Side-chain swaps in a minibinder against diphthine--ammonia ligase

This site on diphthine--ammonia ligase poses a mixed chemical problem. Aromatic rings lie among acidic side chains and stretches of loop backbone, so a binder has to cover greasy surface while making up for the water it strips from nearby polar groups. Every structure and binding outcome described here is a computational prediction, not a measurement.

The target sequence is: MIAKDTPFVASYSGGKDSTLALWRAVRAGARPLALLTMLDETGERSRSHGVSPAVLDAQAALLGLPRISGHASWGDYERVFVEKLGHAREMGAAAAVFGDIDLVAHRQWEEQVCLAAGLAPELPLWGEDRLALVREFVDAGFTARIVVIRRDLMADDYLGQVLDHALIARMLAEGIDPCGEAGEFHTLVTGGPLFGAPLALDVRGVRADGNYLSLDFGLAASI

The starting minibinder, 65 residues long, is: MSEDFLKTEEGLKKIVERLLKTGNSLFKLMYEESKDELNSPKGYRRLLSRIFKKFNFPIYDFLKE

Predicted structure:
């Protein structure tokens, strides 16, 4: 576990695992300095219409943290990631926190880039039980919406739902890993501990791309 | 690119080969972790799904060229 008072940057997708990792680091008494997000070379996030820089900025603002944004092609990804970790180190970070659970390739890569940037890699969720982690996330009071599903594995009506114990039970009954670590679905966290207020989304529809169905959304107007 | 491309082992293999040619180091490590499973369309689709989730990149834009 990351040491108390350690300043860190969190690798942050906006999903449940990166949020839970951030939460555990904060609970251990470490000091978050910034979130780090990687986008494509244009600065637009994937073909998912609902996950834009504006949504990520709003999420970061509700978490009370600045967001470091790296823009990279496939081939430049590592170089840019190391560069942005270096910026976090200049801000005073001693560690980088990652939400990976049990995929060794992810950990190996994270150790490699942290070594290059002079930061300690910290993986608060590593080796933990997947189902227990998703239950901890819900029990801690986080809310997350399912924003992408793999249609060959999950019914379309999962899309847009809030990840709660009932949905976890349904996934288990249907043979779906509720952690979604193999890419069955993606989440966007909209509230809970660490958030000053809920992230309000304006759901506009859905978009199909190959085997995937994605929620089309933006920021809702404040009222 | 047609969704039919995603249904055959040959098509999925070509996609993975294109991704490896980018030189992305994390993608190479993910490939090495999964390569014993790349003997069926299911194994290739699992690798591609993990890549899409991990990178949060528009992998389908990559496939469409």
């Amino acid at each position: 576990m990351i040491a108390k008072d350690t300043p860190f940057v969190a690798s942050y997708s906006g999903g449940k695992d990166s949020t839970l990792a951030l939460w555990r680091a904060v609970r251990a008494g470490a000091r978050p300095l910034a979130l780090l997000t990687m986008l494509d070379e244009t600065g637009e996030r994937s073909r998912s219409h609902g996950v834009s820089p504006a949504v990520l900025d709003a999420q970061a603002a509700l978490l009370g943290l600045p967001r470091i944004s790296g823009h990279a092609s496939w081939g430049d990804y590592e170089r840019v990631f190391v560069e942005k970790l270096g910026h976090a180190r200049e801000m005073g970070a001693a560690a980088a926190v990652f939400g990976d659970i049990d995929l060794v390739a992810h950990r190996q890569w994270e150790e490699q880039v942290c070594l290059a940037a002079g930061l300690a890699p910290e993986l608060p969720l590593w080796g933990e039980d997947r189902l227990a982690l998703v239950r901890e996330f819900v029990d801690a009071g986080f809310t997350a919406r399912i924003v992408v599903i793999r249609r060959d594995l999950m019914a379309d009506d999962y899309l847009g739902q809030v990840l709660d114990h009932a949905l976890i039970a349904r996934m288990l009954a249907e043979g779906i890993d509720p952690c979604g670590e193999a890419g069955e679905f993606h989440t966007l966290v909209t509230g809970g501990p660490l958030f000053g207020a809920p992230l309000a989304l304006d759901v506009r529809g859905v978009r199909a791309d190959g085997n995937y169905l994605s929620l089309d959304f933006g920021l809702a107007a404040s009222i | 690119m047609s969704e039919d491309f995603l249904k055959t082992e040959e098509g999925l293999k070509k996609i993975v080969e294109r991704l490896l040619k980018t030189g992305n180091s994390l993608f190479k490590l993910m490939y090495e972790e999964s390569k014993d499973e790349l003997n069926s369309p299911k194994g290739y689709r699992r690798l591609l799904s993990r890549i899409f989730k991990k990178f949060n990149f528009p992998i389908y834009d990559f496939l469409k060229e």

At the start, binder helix 3 lies against the target helix carrying H106 and W109, helix 4 reaches target D100, E110 and E181, and several binder segments gather around target W74. Each mutant carries one swap in the binder and is compared with the baseline, meaning the best design so far.

1. N to V at position 24 is predicted to be strongly deleterious. This loop asparagine rests against target W74 and hydrogen bonds to its backbone, whereas valine only grazes target W74, Y77 and E78. Neighboring binder S25 also loses its hydrogen bond to target W109. A nonpolar, beta-branched side chain may be a poor fit for the turn leading into helix 3.

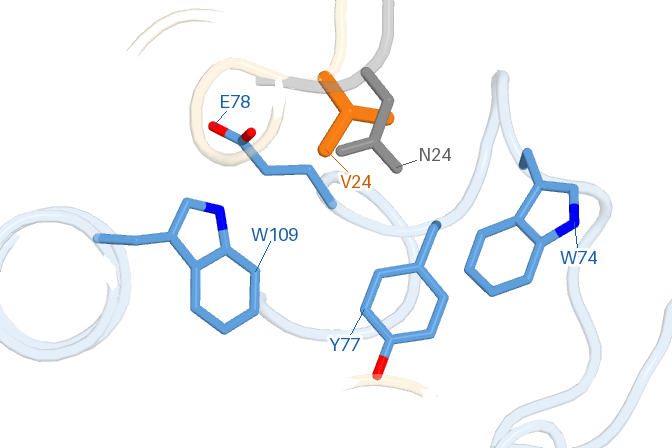
N to V at position 24, with the old side chain in gray, the new one in orange, and target W74, Y77, E78 and W109 in blue. Each close-up shows one of several predicted models, with close polar atoms joined by dashes; the description keeps to bonds found in a majority of the models.

2. With L to R at position 26, the mutant is predicted to bind worse. Arginine keeps leucine's contacts from helix 3 to target H106 and W109 and adds a salt bridge to target E110. However, binder E33 and S49 lose hydrogen bonds, and the new ion pair may not repay those losses or the cost of partly burying a charge.

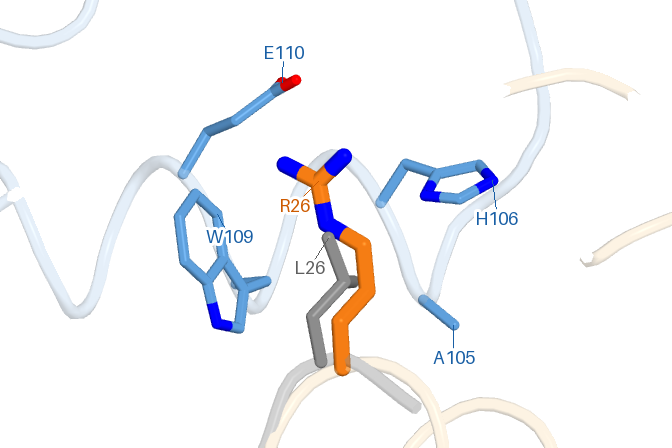
L to R at position 26, with target A105, H106, W109 and E110.

3. P to N at position 58 is computed to be favorable. The loop proline only brushes target R47, while asparagine lies against target Y212, and binder E65 gains a salt bridge to target R47. Some contacts elsewhere disappear, so the benefit may come from freeing the loop of proline's backbone restriction. This mutant becomes the baseline.

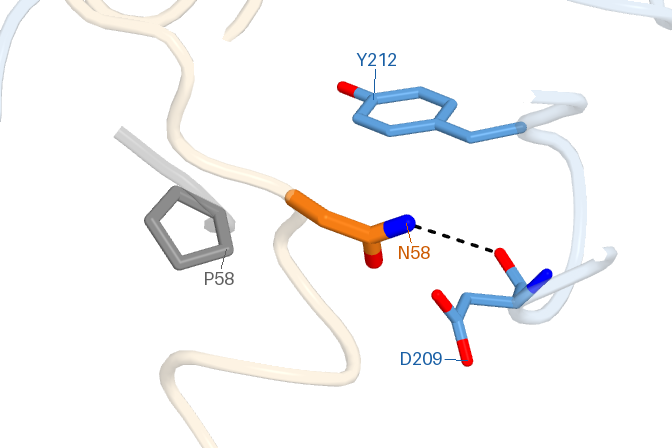
P to N at position 58, with the old binder laid onto the new pose beside target D209 and Y212.

4. K to R at position 54 is predicted to be neutral. Lysine in helix 4 forms salt bridges with target D100 and E110. Arginine trades them for a hydrogen bond to target Y77 and stays against target H106. The exchange seems to come out even, and the baseline keeps lysine.

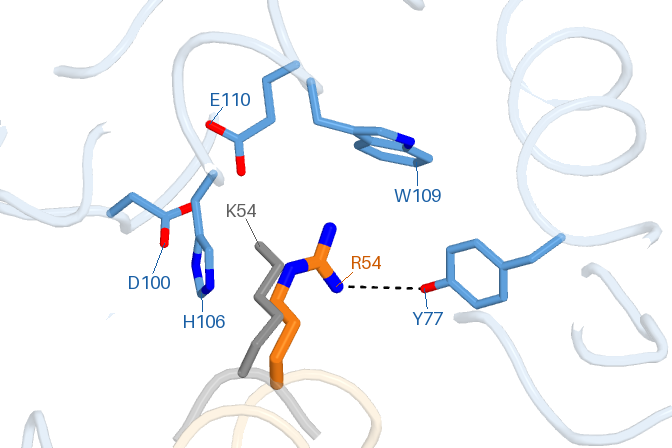
K to R at position 54, among target Y77, D100, H106 and E110.

5. Y to M at position 60 leaves predicted binding about the same. The tyrosine in helix 5 covers target D209 and G210, which methionine hardly reaches. Binder F52 meanwhile gains contact with target V148, G183 and H186, possibly compensating. Tyrosine stays.

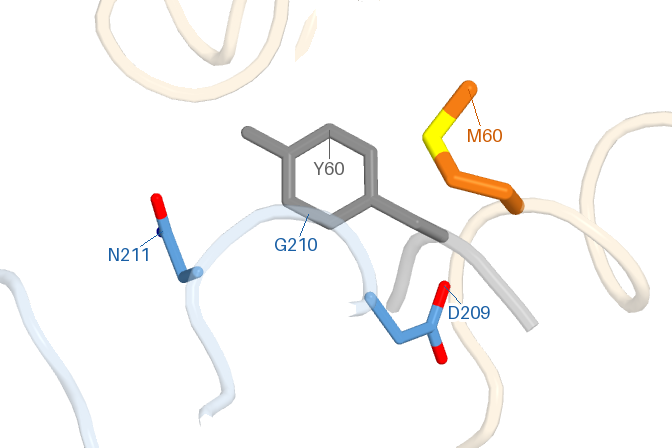
Y to M at position 60, near target D209, G210 and N211.

6. N to H at position 24 is computed to be unfavorable. Histidine sits against target Y77 and W109, giving up asparagine's packing and backbone hydrogen bond with target W74. Polarity alone appears insufficient here, and the ring may be too bulky for asparagine's place.

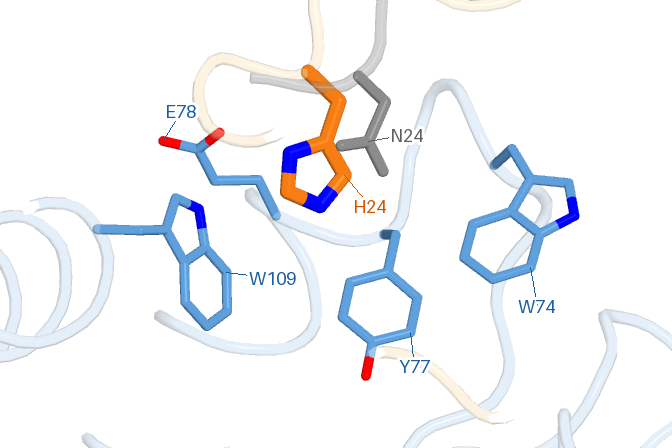
N to H at position 24, with target W74, Y77, E78 and W109.

7. For I to G at position 59, the predicted effect is neutral. The isoleucine in helix 5 only skims target Y212, and glycine makes no lasting contact. There is probably little interface to lose here. The swap is not carried forward.

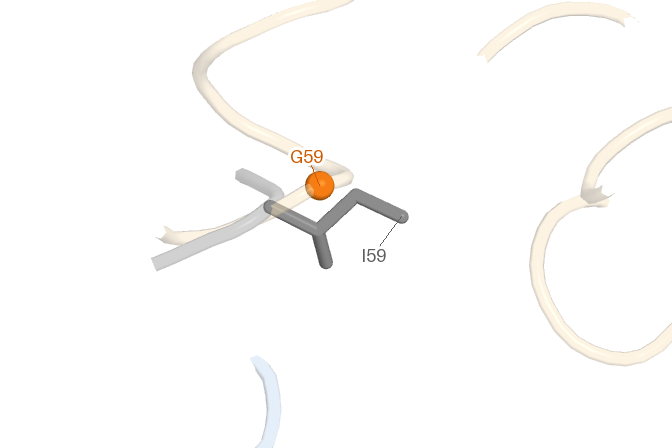
I to G at position 59, with no target residue close enough to be drawn.

8. The mutant with F to W at position 27 is predicted to bind far worse. Either ring reaches target W74 from helix 3, but with tryptophan, binder T22 and N24 lose their packing on that residue, and the hydrogen bond from N24 goes too. The larger ring probably crowds its neighbors away.

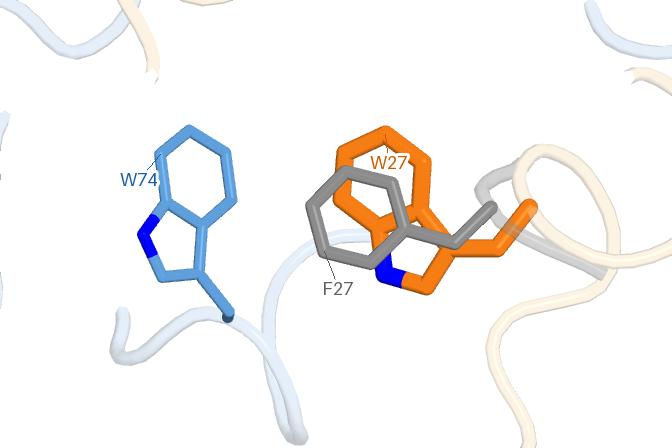
F to W at position 27, beside target W74.

9. E to W at position 33 is computed to be neutral. Glutamate in helix 3 touches target A105 and hydrogen bonds to its backbone. Tryptophan lies across target V104 and A105 and bonds to target Q108 instead. This spot seems to have room for either arrangement, and glutamate is retained.

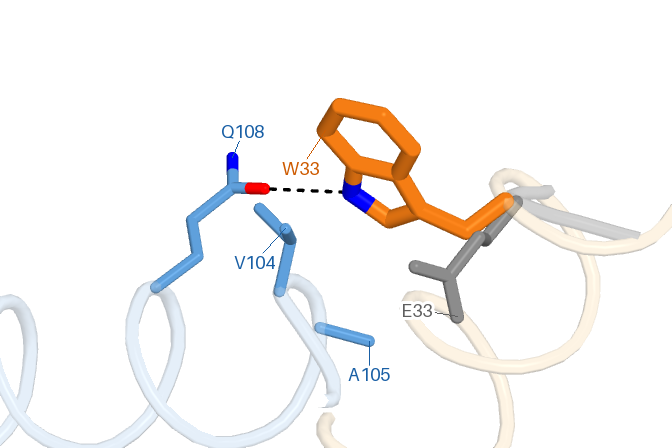
E to W at position 33, with target V104, A105 and Q108.

10. S to V at position 25 is predicted to be deleterious. Serine, at the start of helix 3, hydrogen bonds to target E78 and W109. Valine touches both but has no hydroxyl to donate or accept a bond, so it likely covers polar groups without satisfying them.

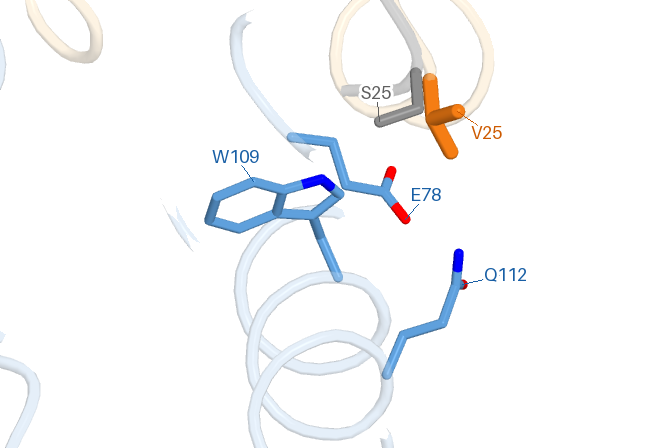
S to V at position 25, with target E78, W109 and Q112.

11. F to Y at position 27 is computed to be strongly unfavorable. Tyrosine makes only marginal contact with target W74, and binder T22 and N24 lose their hold on it, just as they do with tryptophan. That one added hydroxyl does this suggests a tight, nonpolar space.

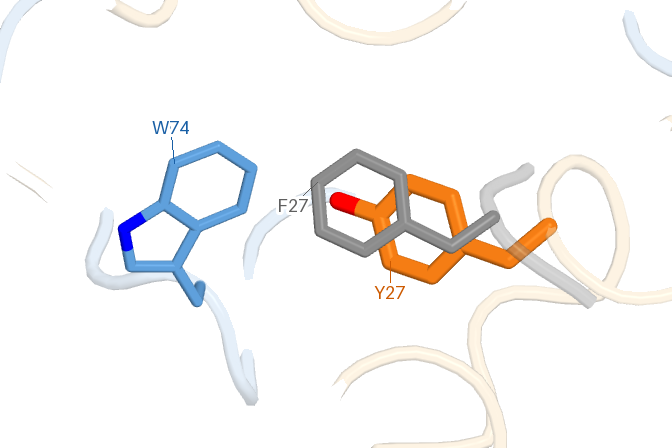
F to Y at position 27, beside target W74.

12. N to E at position 56 is predicted to bind about as well as the baseline. The loop's backbone hydrogen bond moves from target S48 to target H49, and glutamate adds further bonds to H49 and packing against target H186. The richer contacts bring no clear gain, perhaps because desolvating a carboxylate is costly. Asparagine stays.

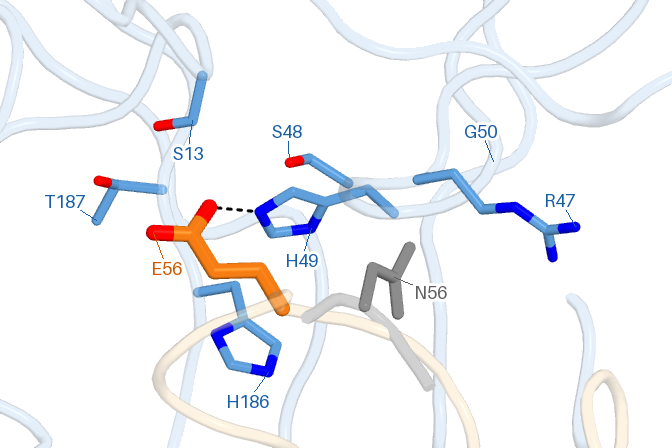
N to E at position 56, with target R47, S48, H49 and H186.

13. N to S at position 24 is predicted to be neutral. Serine only brushes target W74 and G75 and lacks asparagine's hydrogen bond, while binder L19 gains contact with target W74. Losing that bond therefore seems unlikely to explain the valine and histidine results alone. A small polar side chain that suits the turn is a better reading of all three mutants. The baseline is unchanged.

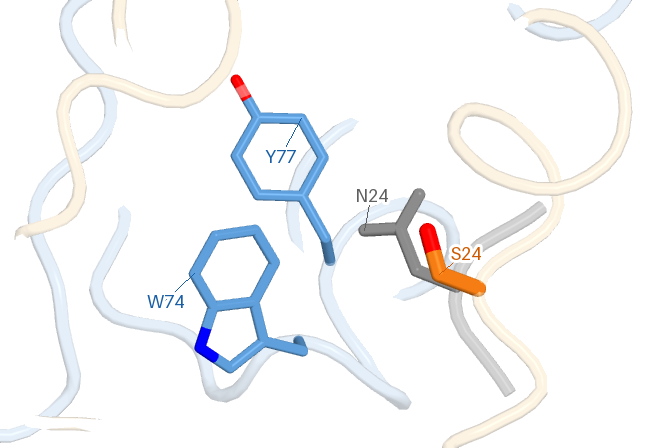
N to S at position 24, near target W74 and Y77.

14. R to K at position 50 is computed to make little difference. Both side chains extend from helix 4 to target L103, presumably using their aliphatic stems, and both carry a positive charge. Binder N58 gains a hydrogen bond to target D209 without a clear effect. Arginine is kept.

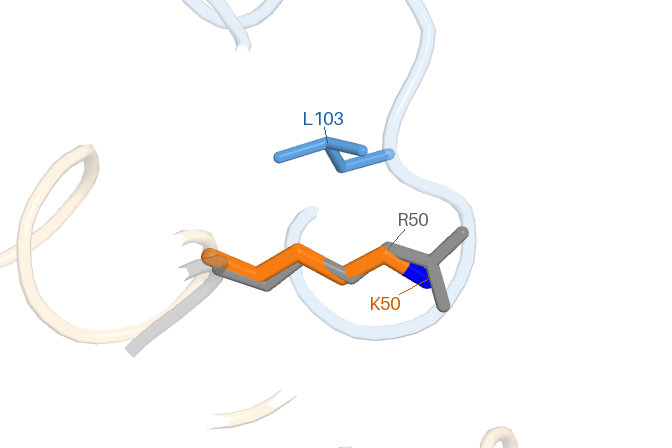
R to K at position 50, beside target L103.

15. F to I at position 27 is predicted to be beneficial. Isoleucine preserves the contact with target W74, and binder L19 now joins it there. Along helix 3, binder L29 meets target A105 and binder E33 bonds to the backbone of target V104, although a few other contacts lapse. Given the tryptophan and tyrosine results, a compact hydrophobe probably lets the neighbors settle more closely. This is the new baseline, carrying N58 and I27.

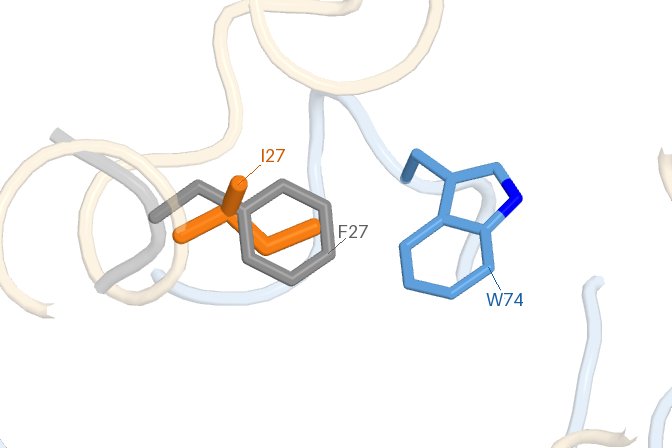
F to I at position 27, beside target W74.

16. With F to R at position 57, the mutant is predicted to bind better. The loop phenylalanine offers only packing against target W74. Arginine keeps that, reaches target D40 and hydrogen bonds to the backbone of target A72, while its own backbone bonds to target H49. A long stem with a polar tip plausibly suits this boundary between a ring and polar groups, though no salt bridge is modelled. The swap joins the baseline.

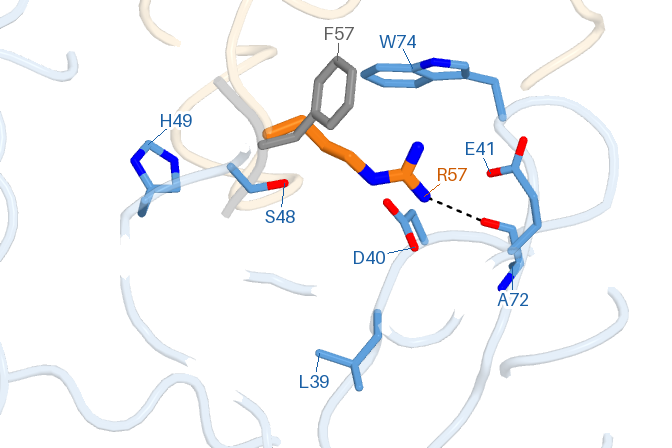
F to R at position 57, with target D40, H49, A72 and W74.

17. I to Q at position 51 is predicted to be strongly deleterious. Isoleucine in helix 4 has only slight contact with target W74 in the baseline. The mutant cannot be placed reliably on the target, so contacts cannot explain the result. One possibility is that isoleucine supports the binder's own hydrophobic core, where an amide would be disruptive.

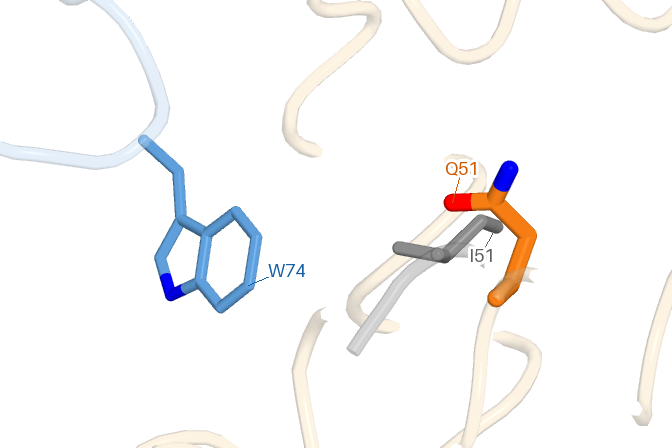
I to Q at position 51, with the mutant laid onto the earlier design's pose near target W74.

18. D to W at position 61 is computed to be neutral. Aspartate in helix 5 has no persistent partner on the target. Tryptophan leans on target R47, but binder S49 loses its hydrogen bond to the backbone of target A182. These changes may cancel, and aspartate stays.

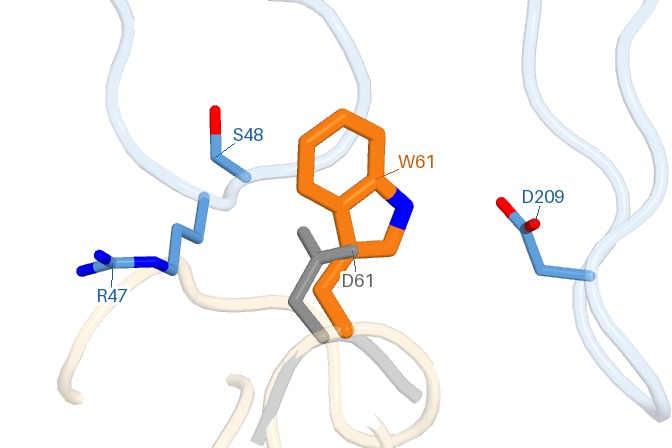
D to W at position 61, near target R47, S48 and D209.

The best design overall is mutant 16, which combines P to N at position 58, F to I at position 27 and F to R at position 57. It is predicted to bind far better than the start, and its interface is modelled with confidence.

Its sequence is: MSEDFLKTEEGLKKIVERLLKTGNSLIKLMYEESKDELNSPKGYRRLLSRIFKKFNRNIYDFLKE

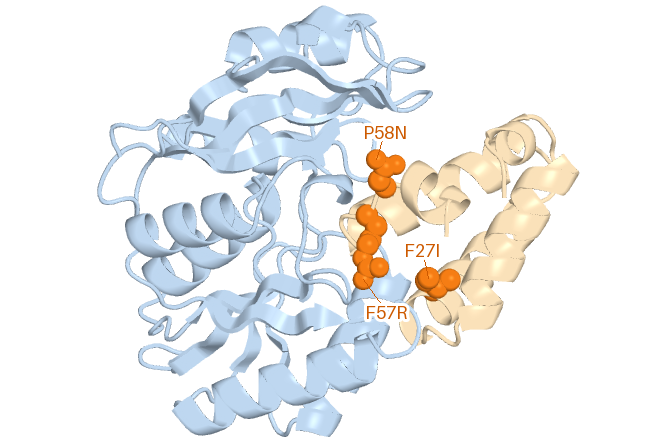
The final complex, with the target in pale blue, the binder in pale orange and the side chains that differ from the start as orange spheres.

The predictions favor a binder that fits snugly around target W74, here using binder L19, T22, N24, I27, F52, F55, R57 and F62. In that region they prefer a compact hydrophobe at binder position 27, a small polar residue such as asparagine or serine at 24, and arginine at 57, where it both packs and hydrogen bonds. Asparagine is favored over proline at 58, and isoleucine over glutamine at 51 despite its scant contact with the target.

Near target W109, the predictions favor serine's hydroxyl at binder position 25 and leucine's nonpolar surface at 26. Lysine and arginine serve about equally at 50 and 54, and positions 33, 56, 59, 60 and 61 each tolerate the one alternative tried. The choices to avoid are a larger ring at 27, valine or histidine at 24, valine at 25, arginine at 26 and glutamine at 51.